# Substitutions in a minibinder against an arginine repressor

The target was an arginine repressor from Acidobacteriota, possibly a single domain of it.

Target sequence: MTKTYRHGQILNLIRSQSIRTQEELAQALHKSGIEVTQVTLSRDIHELGLVKGPQGYQVQERAAPPEEPAALGRAVAEFVRDVKTAQNVIIIKTASGHAQPVAVALDREAWPEIAGTIAGDDTVFAVAPDSRLALKAREKILALLR

Starting binder sequence: SKRKREVYTFQYKGIRVRIRDPTEEALLKFAQALMKAIEAFMKSSGNKEDKEEFKEMKEALDIAEAFLKFFRKKNS

This is the structural model for those sequences.
């Protein structure tokens, strides 16, 4: 059984049933003919970006498995070279030619910390409602570099 | 509110501006904050390519602001 097939079955199960524990998820997979260890399943949950809500495991809307790998995370990891703030403005330096796709990916996330962006060739300026939210946005971007 | 989230996109030369749910007040704050940040970075930058890019950003912001003020006035 491939990882891709197992991940698909996990997503089907959590969409069709209320599964509240990792053990419950393992049991549901077993009924579907898939044997996994708790360690493997824990890794699968992390990689799929599953979160626990009031009804059990659910897919975080922006963390759903990407058809393109989480566009912002990949774009930031590959192309962002520096992130600074000036008051309520976040300044993002990128590799040449990559400011536009980074800004598009950032806008697609619709973070409440960012009201808008301007992007050129290697620089994105993002505007936050205030300086506190600009610092929070910078921290969120830096977390994607790791 | 029944208002949908709107994203205004404006492109001028190689500069793209995207603003979510712009009100006239938010637009002015956006433009002012960006102009100040751009000017500060132009003063600190020795890189010619950065200065040219920042100058084009200022031009794009001026055009976007003027356009949106005109559009906003016509709709009020």
């Amino acid at each position: 059984m491939t990882k891709t097939y197992r991940h698909g079955q996990i997503l089907n199960l959590i969409r069709s049933q209320s599964i509240r524990t990792q053990e419950e998820l393992a049991q549901a997979l077993h009924k579907s003919g898939i044997e996994v260890t708790q360690v493997t399943l824990s890794r699968d949950i992390h990689e799929l970006g599953l979160v626990k809500g009031p009804q059990g495991y659910q897919v975080q809307e922006r963390a759903a498995p990407p058809e393109e790998p989480a566009a912002l995370g990949r774009a930031v990891a590959e192309f962002v070279r520096d992130v600074k703030t000036a008051q309520n403005v976040i300044i993002i330096k990128t590799a040449s030619g990559h400011a536009q796709p980074v800004a598009v990916a950032l806008d697609r996330e619709a973070w409440p910390e960012i009201a808008g962006t301007i992007a050129g060739d290697d620089t994105v300026f993002a505007v936050a409602p205030d300086s506190r939210l600009a610092l929070k946005a910078r921290e969120k971007i830096l977390a994607l570099l790791r | 509110s029944k208002r949908k989230r709107e994203v205004y996109t404006f492109q001028y030369k190689g500069i793209r501006v995207r603003i979510r749910d712009p009100t006239e007040e938010a637009l002015l704050k956006f433009a002012q904050a960006l102009m100040k940040a751009i000017e500060a970075f132009m003063k600190s930058s020795g890189n010619k390519e950065d200065k040219e890019e920042f100058k084009e950003m200022k031009e794009a912001l001026d055009i976007a602001e003027a356009f949106l003020k005109f559009f906003r006035k016509k709709n009020s």

All structures and effects on binding were computed, each outcome being a judgement on a predicted interface rather than a measurement.

## Design 1

The binder substitutions R20→Y + F30→L + F41→M left predicted binding about level with the starting template. Loop residue R20 had touched target A110 and hydrogen-bonded to the I114 backbone; tyrosine instead bonded to target D107 and lay along I114–G116. In helix 1, L30 and M41 found partly different hydrophobic partners as the pose shifted. The template was unchanged.

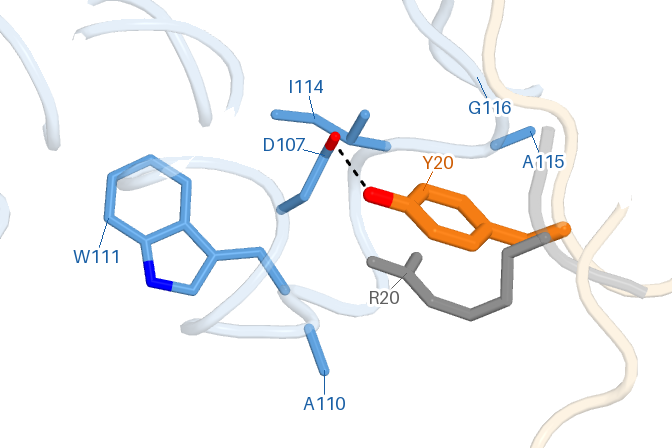
R20→Y near target D107 and I114–G116, with the old side chain gray, the new one orange and target residues blue. Each close-up shows one of several predicted models, with close polar atoms joined by dashes; the text counts only contacts that most of the models share.

## Design 2

I15→E + I19→K + R20→I brought a predicted loss, with no reliable pose. I15, in strand 2, had packed against target I118, a poor neighbour for a carboxylate. I19 had only grazed the target, and isoleucine could not reproduce R20's side-chain hydrogen bond.

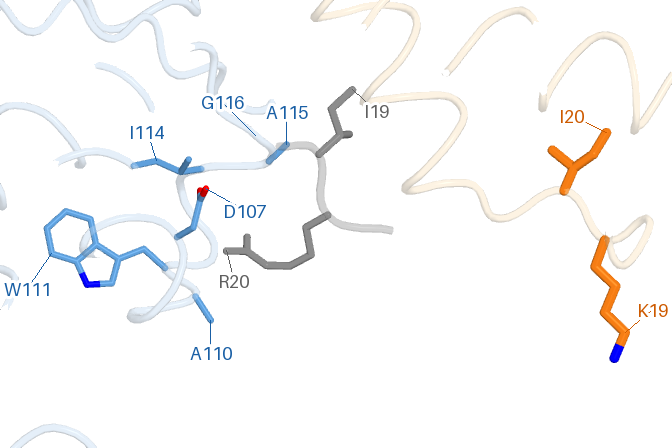
R20→I and I19→K on the template's pose, near target A110 and I114–G116.

## Design 3

A predicted loss followed F30→M + F41→I + F54→L, and the binder could not be placed with confidence. These helical rings had covered target G116, T117 and V127 (F30), K84 and I91 (F41), and T123 and F125 (F54). Removing them together may have thinned the hydrophobic face too far.

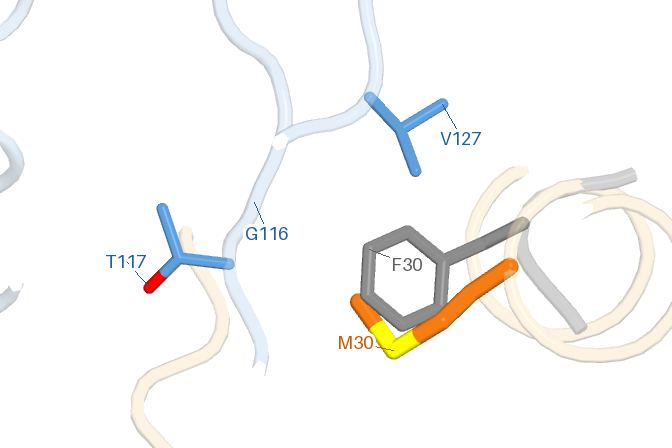
F30→M on the template's pose, beside target G116, T117 and V127.

## Design 4

R18→Q + F54→I + M57→R also gave a predicted loss and an uncertain pose. Glutamine could not keep the salt bridge from strand 2 to target D107. In helix 2, F54 and M57 had both rested on target T123 and F125, where burying an arginine would probably be costly.

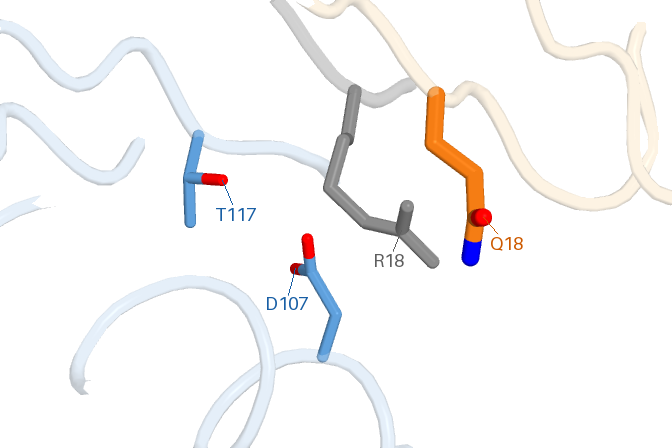
R18→Q on the template's pose, near target D107 and T117.

## Design 5

With F30→M + F41→D + D50→Y, predicted binding was essentially unchanged. In a shifted pose, M30 packed on target I118 and V127, and D41 replaced ring packing with a salt bridge to target K84. Y50, in helix 2, gave up a salt bridge to target K93 but removed a like charge beside D122. These exchanges may have cancelled out, and the template stood.

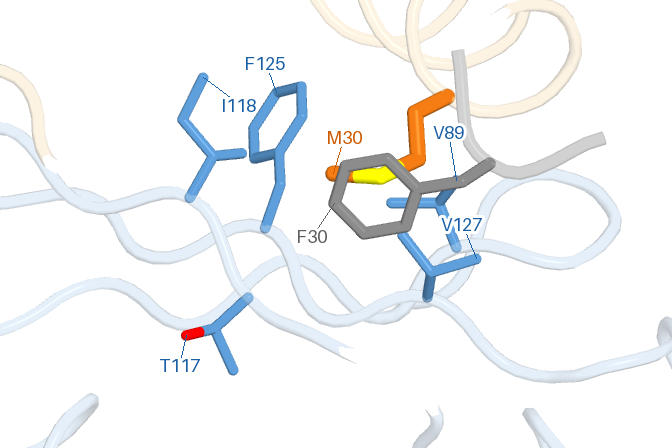
F30→M near target I118 and V127, with the old binder laid onto the new pose.

## Design 6

R16→A + R18→F + L61→Q produced a predicted loss without a dependable pose. The strand 2 arginines had reached target Q100 and D107, while L61 in helix 2 had touched target I118. Alanine lacks the reach, phenylalanine the charge and glutamine the hydrophobicity that those contacts had used.

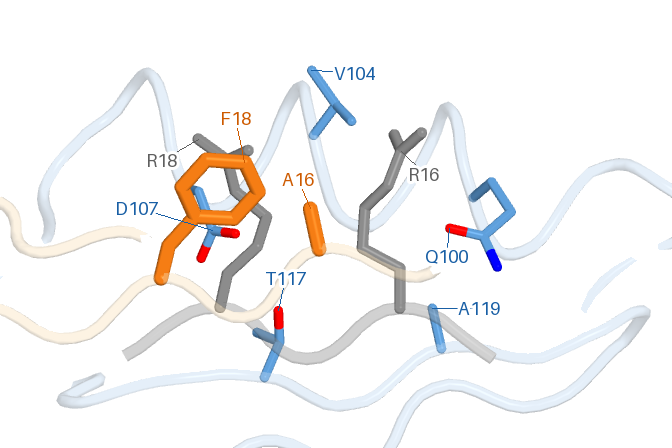
R18→F and R16→A on the template's pose, near target Q100, V104 and D107.

## Design 7

R18→S + R20→K + A26→Y yielded a large predicted gain and became the template. S18 exchanged the salt bridge to target D107 for a hydrogen bond, keeping its backbone pairing with T117. K20 bonded to the backbone of target W111 and packed on A115. In helix 1, Y26 reached target A115 and P129, where alanine had made no steady contact. Binder Q11 also gained a bond to target Q100. The strand may have seated better while the ring extended the interface, but no substitution was tested alone.

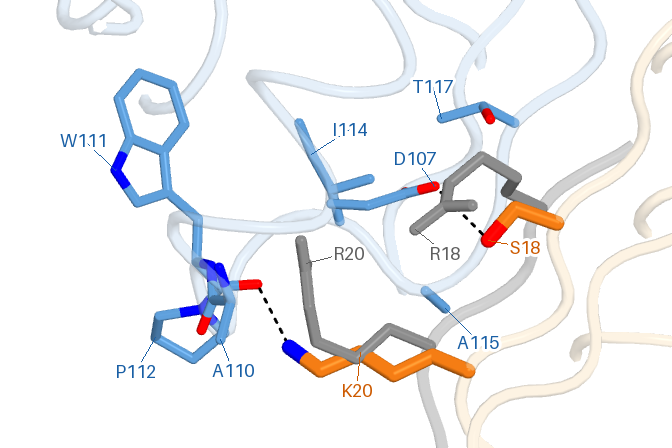
R20→K and R18→S near target D107, W111 and A115, with the old binder laid onto the new pose.

## Design 8

V17→I + A33→S + E49→K added a predicted gain, and all three were carried forward. The pose shifted, with I17 in strand 2 still against target I118. In helix 1, the hydroxyl of S33 turned a glancing contact into a hydrogen bond with target N88. In helix 2, K49 formed salt bridges with target D121 and D122, which glutamate had not engaged. Reversing the charge plausibly suited this acidic loop.

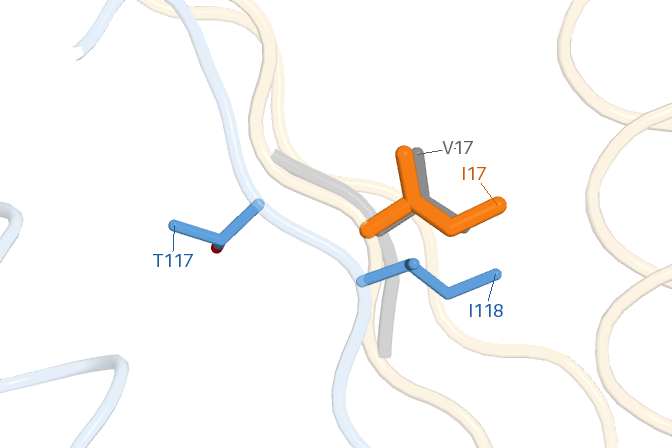
V17→I beside target T117 and I118.

## Design 9

Q11→R + S18→R + N75→Q registered a predicted loss. R11, in strand 1, lost glutamine's hydrogen bond to target Q100, and position 75 stayed clear of the interface. R18 restored the salt bridge to target D107, yet that was not enough to hold the template's level.

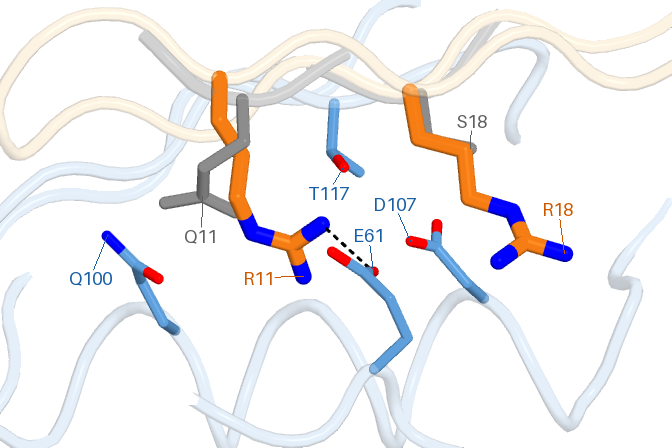
S18→R and Q11→R near target Q100, D107 and T117.

## Design 10

Q11→R + K36→R + A64→L gave a predicted gain and supplied the next template. This time R11 kept the bond to target Q100, so arginine was not inherently unsuitable there. R36 in helix 1 only brushed target Q87, and L64 in helix 2 made no steady contact. Binder S18 and E53 gained bonds to target T117 and the T123 backbone, respectively, but the substituted residues' own contacts did not explain the improvement.

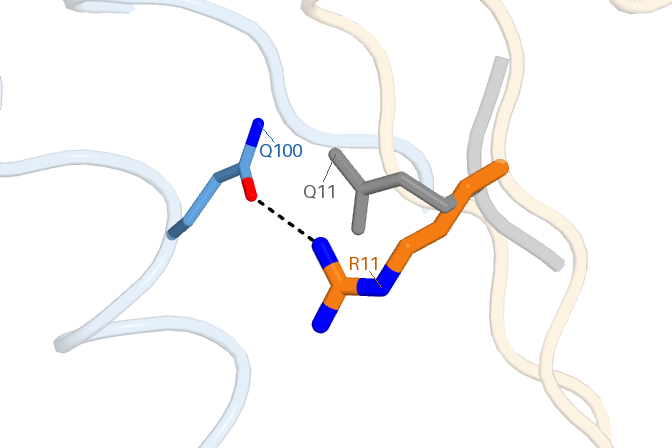
Q11→R beside target Q100.

## Design 11

S18→R + D21→G + L61→A caused a large predicted loss. R18 lay against target D107 without serine's side-chain hydrogen bonds, and A61 no longer reached target I118. Loop position 21 had no steady contact in either form, but neighbouring K20 lost its bonds to the target W111 and I114 backbones. Glycine may have loosened that loop.

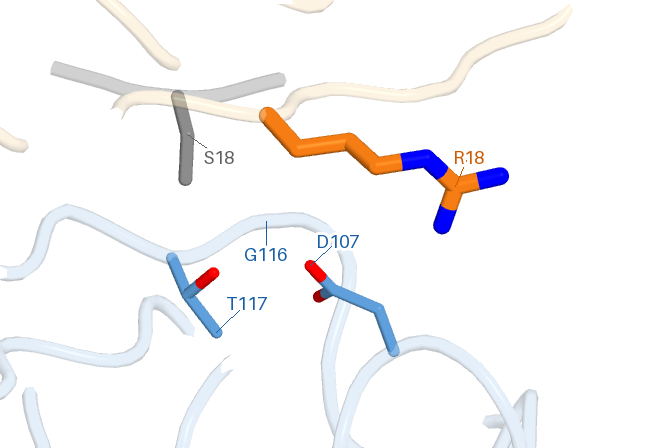
S18→R near target D107, G116 and T117.

## Design 12

The predicted loss from I15→N + I17→V + Y26→R was large. Polar N15 abandoned the packing on target I118, although V17 retained its own. R26 scarcely met target A115, where tyrosine had both packed and bonded to the backbone. Since valine had served in earlier templates, positions 15 and 26 were the likelier causes.

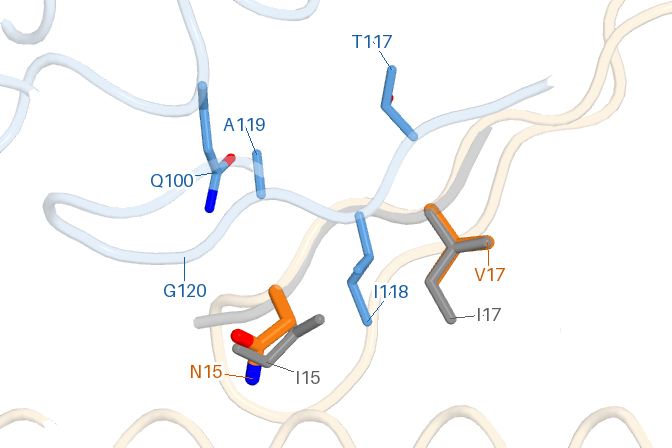
I15→N and I17→V near target Q100 and I118–G120.

## Design 13

F10→M + M42→I + L61→A likewise led to a large predicted loss. Shortening L61 again left target I118 nearly untouched by that position. Positions 10 (strand 1) and 42 (helix 1) had no steady target contact, but may have supported the binder's fold, as nearby A37 and F41 lost packing on target F125 and K84, respectively.

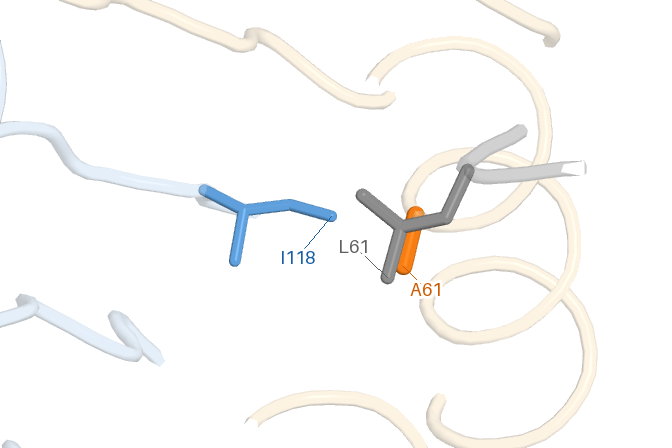
L61→A beside target I118.

## Design 14

For I17→S + A37→I + E53→N, the result was a large predicted loss. Small, polar S17 hardly reached target I118. In helix 1, I37 kept contact with target V89 but not F125, and its bulk may have contributed to a shift in pose. In helix 2, E53 had bonded along the target D121–T123 backbone; the shorter asparagine held only D121.

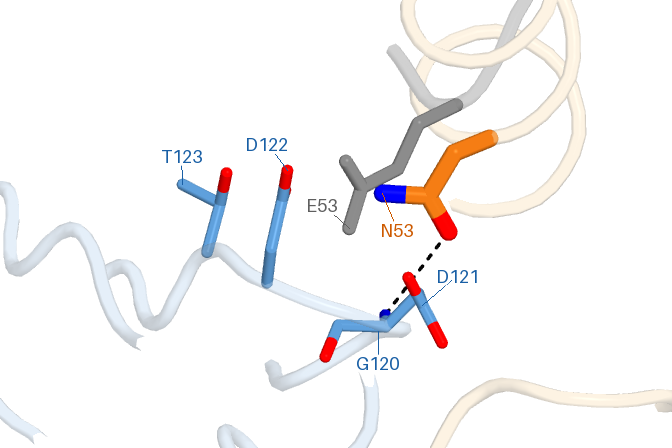
E53→N at the target loop around G120–T123.

## Design 15

R5→K + F30→M + K49→N incurred a large predicted loss. K5, in a loop, lost arginine's bond to the target R108 backbone. M30 kept target V127 but uncovered G116 and T117, and N49 forfeited the bond to target S96 and the salt bridges to D121 and D122. Methionine had been tolerated in design 5, which cast more suspicion on the other substitutions.

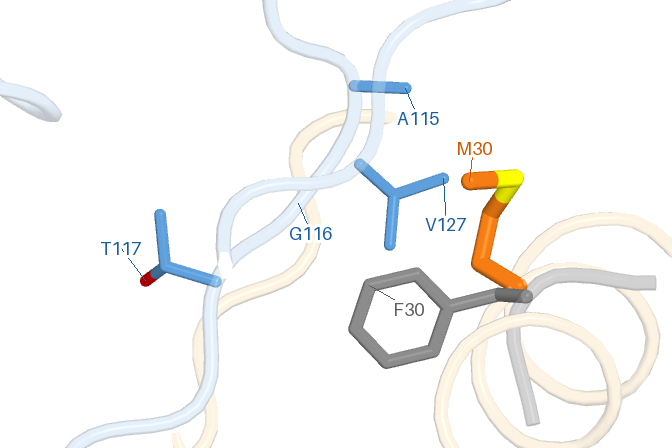
F30→M near target G116, T117 and V127.

## Design 16

S18→Y + I38→L + E53→Q returned a predicted loss. Y18 leaned on target D107 but lost serine's side-chain bonds to D107 and T117. L38, in helix 1, still packed on target F125. Q53 preserved the bonds to the target D121–T123 backbone and removed a like charge beside D122, so the contacts pointed more toward position 18.

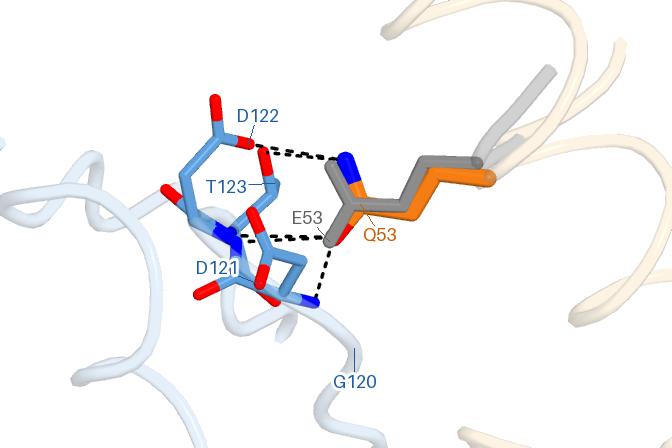
E53→Q beside target G120–T123.

## Design 17

S18→R + I19→D + E53→D ended in a large predicted loss, with no trustworthy pose. Arginine again replaced the hydrogen-bonding serine, and aspartate may have been too short to match E53's hold on the target loop. As in design 2, a charge replaced I19, whose slight target contact suggested a role in the binder's own packing.

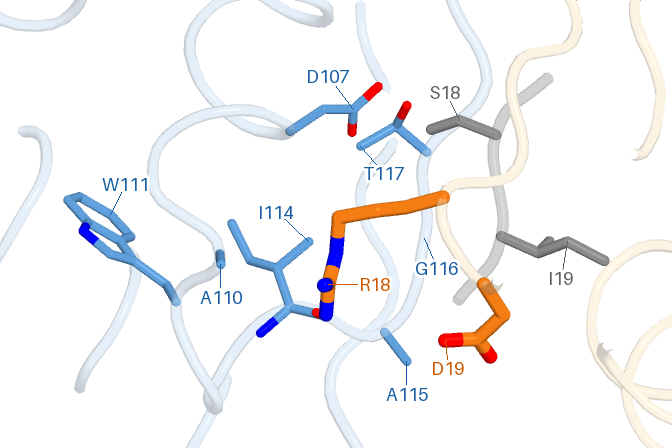
S18→R and I19→D on the template's pose, near target D107 and I114–T117.

## What the target wants from a binder

Design 10 was the best overall, with a confidently modelled interface and a large predicted gain over the start. It carried Q11→R + V17→I + R18→S + R20→K + A26→Y + A33→S + K36→R + E49→K + A64→L.

Final binder sequence: SKRKREVYTFRYKGIRISIKDPTEEYLLKFAQSLMRAIEAFMKSSGNKKDKEEFKEMKEALDILEAFLKFFRKKNS

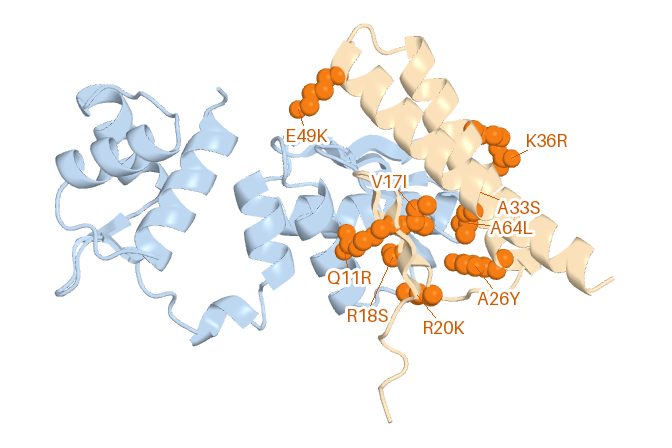
The final complex, with the target pale blue, the binder pale orange and side chains differing from the start as orange spheres.

Substitutions always came in groups, so preferences at single positions remain inferences. The predictions favored a binder strand paired with the target A115–A119 backbone, with hydrophobic side chains at binder positions 15, 17 and 61 covering target I118. They favored a small hydroxyl at 18 facing target D107 and T117, lysine at 20 and tyrosine at 26 by target A115.

Across the helices, the favored arrangement placed F30, L34, a small A37, I38, F54 and M57 on the target's hydrophobic sheet around F125 and V127, with S33 bonding to target N88. Positions 30 and 41 tolerated some variation. The target's acidic D121–D122 loop was best matched by a positive charge at binder position 49 and a long hydrogen-bonding side chain at 53.

The predictions disfavored polar residues at 15 and 17, bulk at 18, charge at 19 or 57, shorter side chains at 53 or 61, and loss of the ring at 54.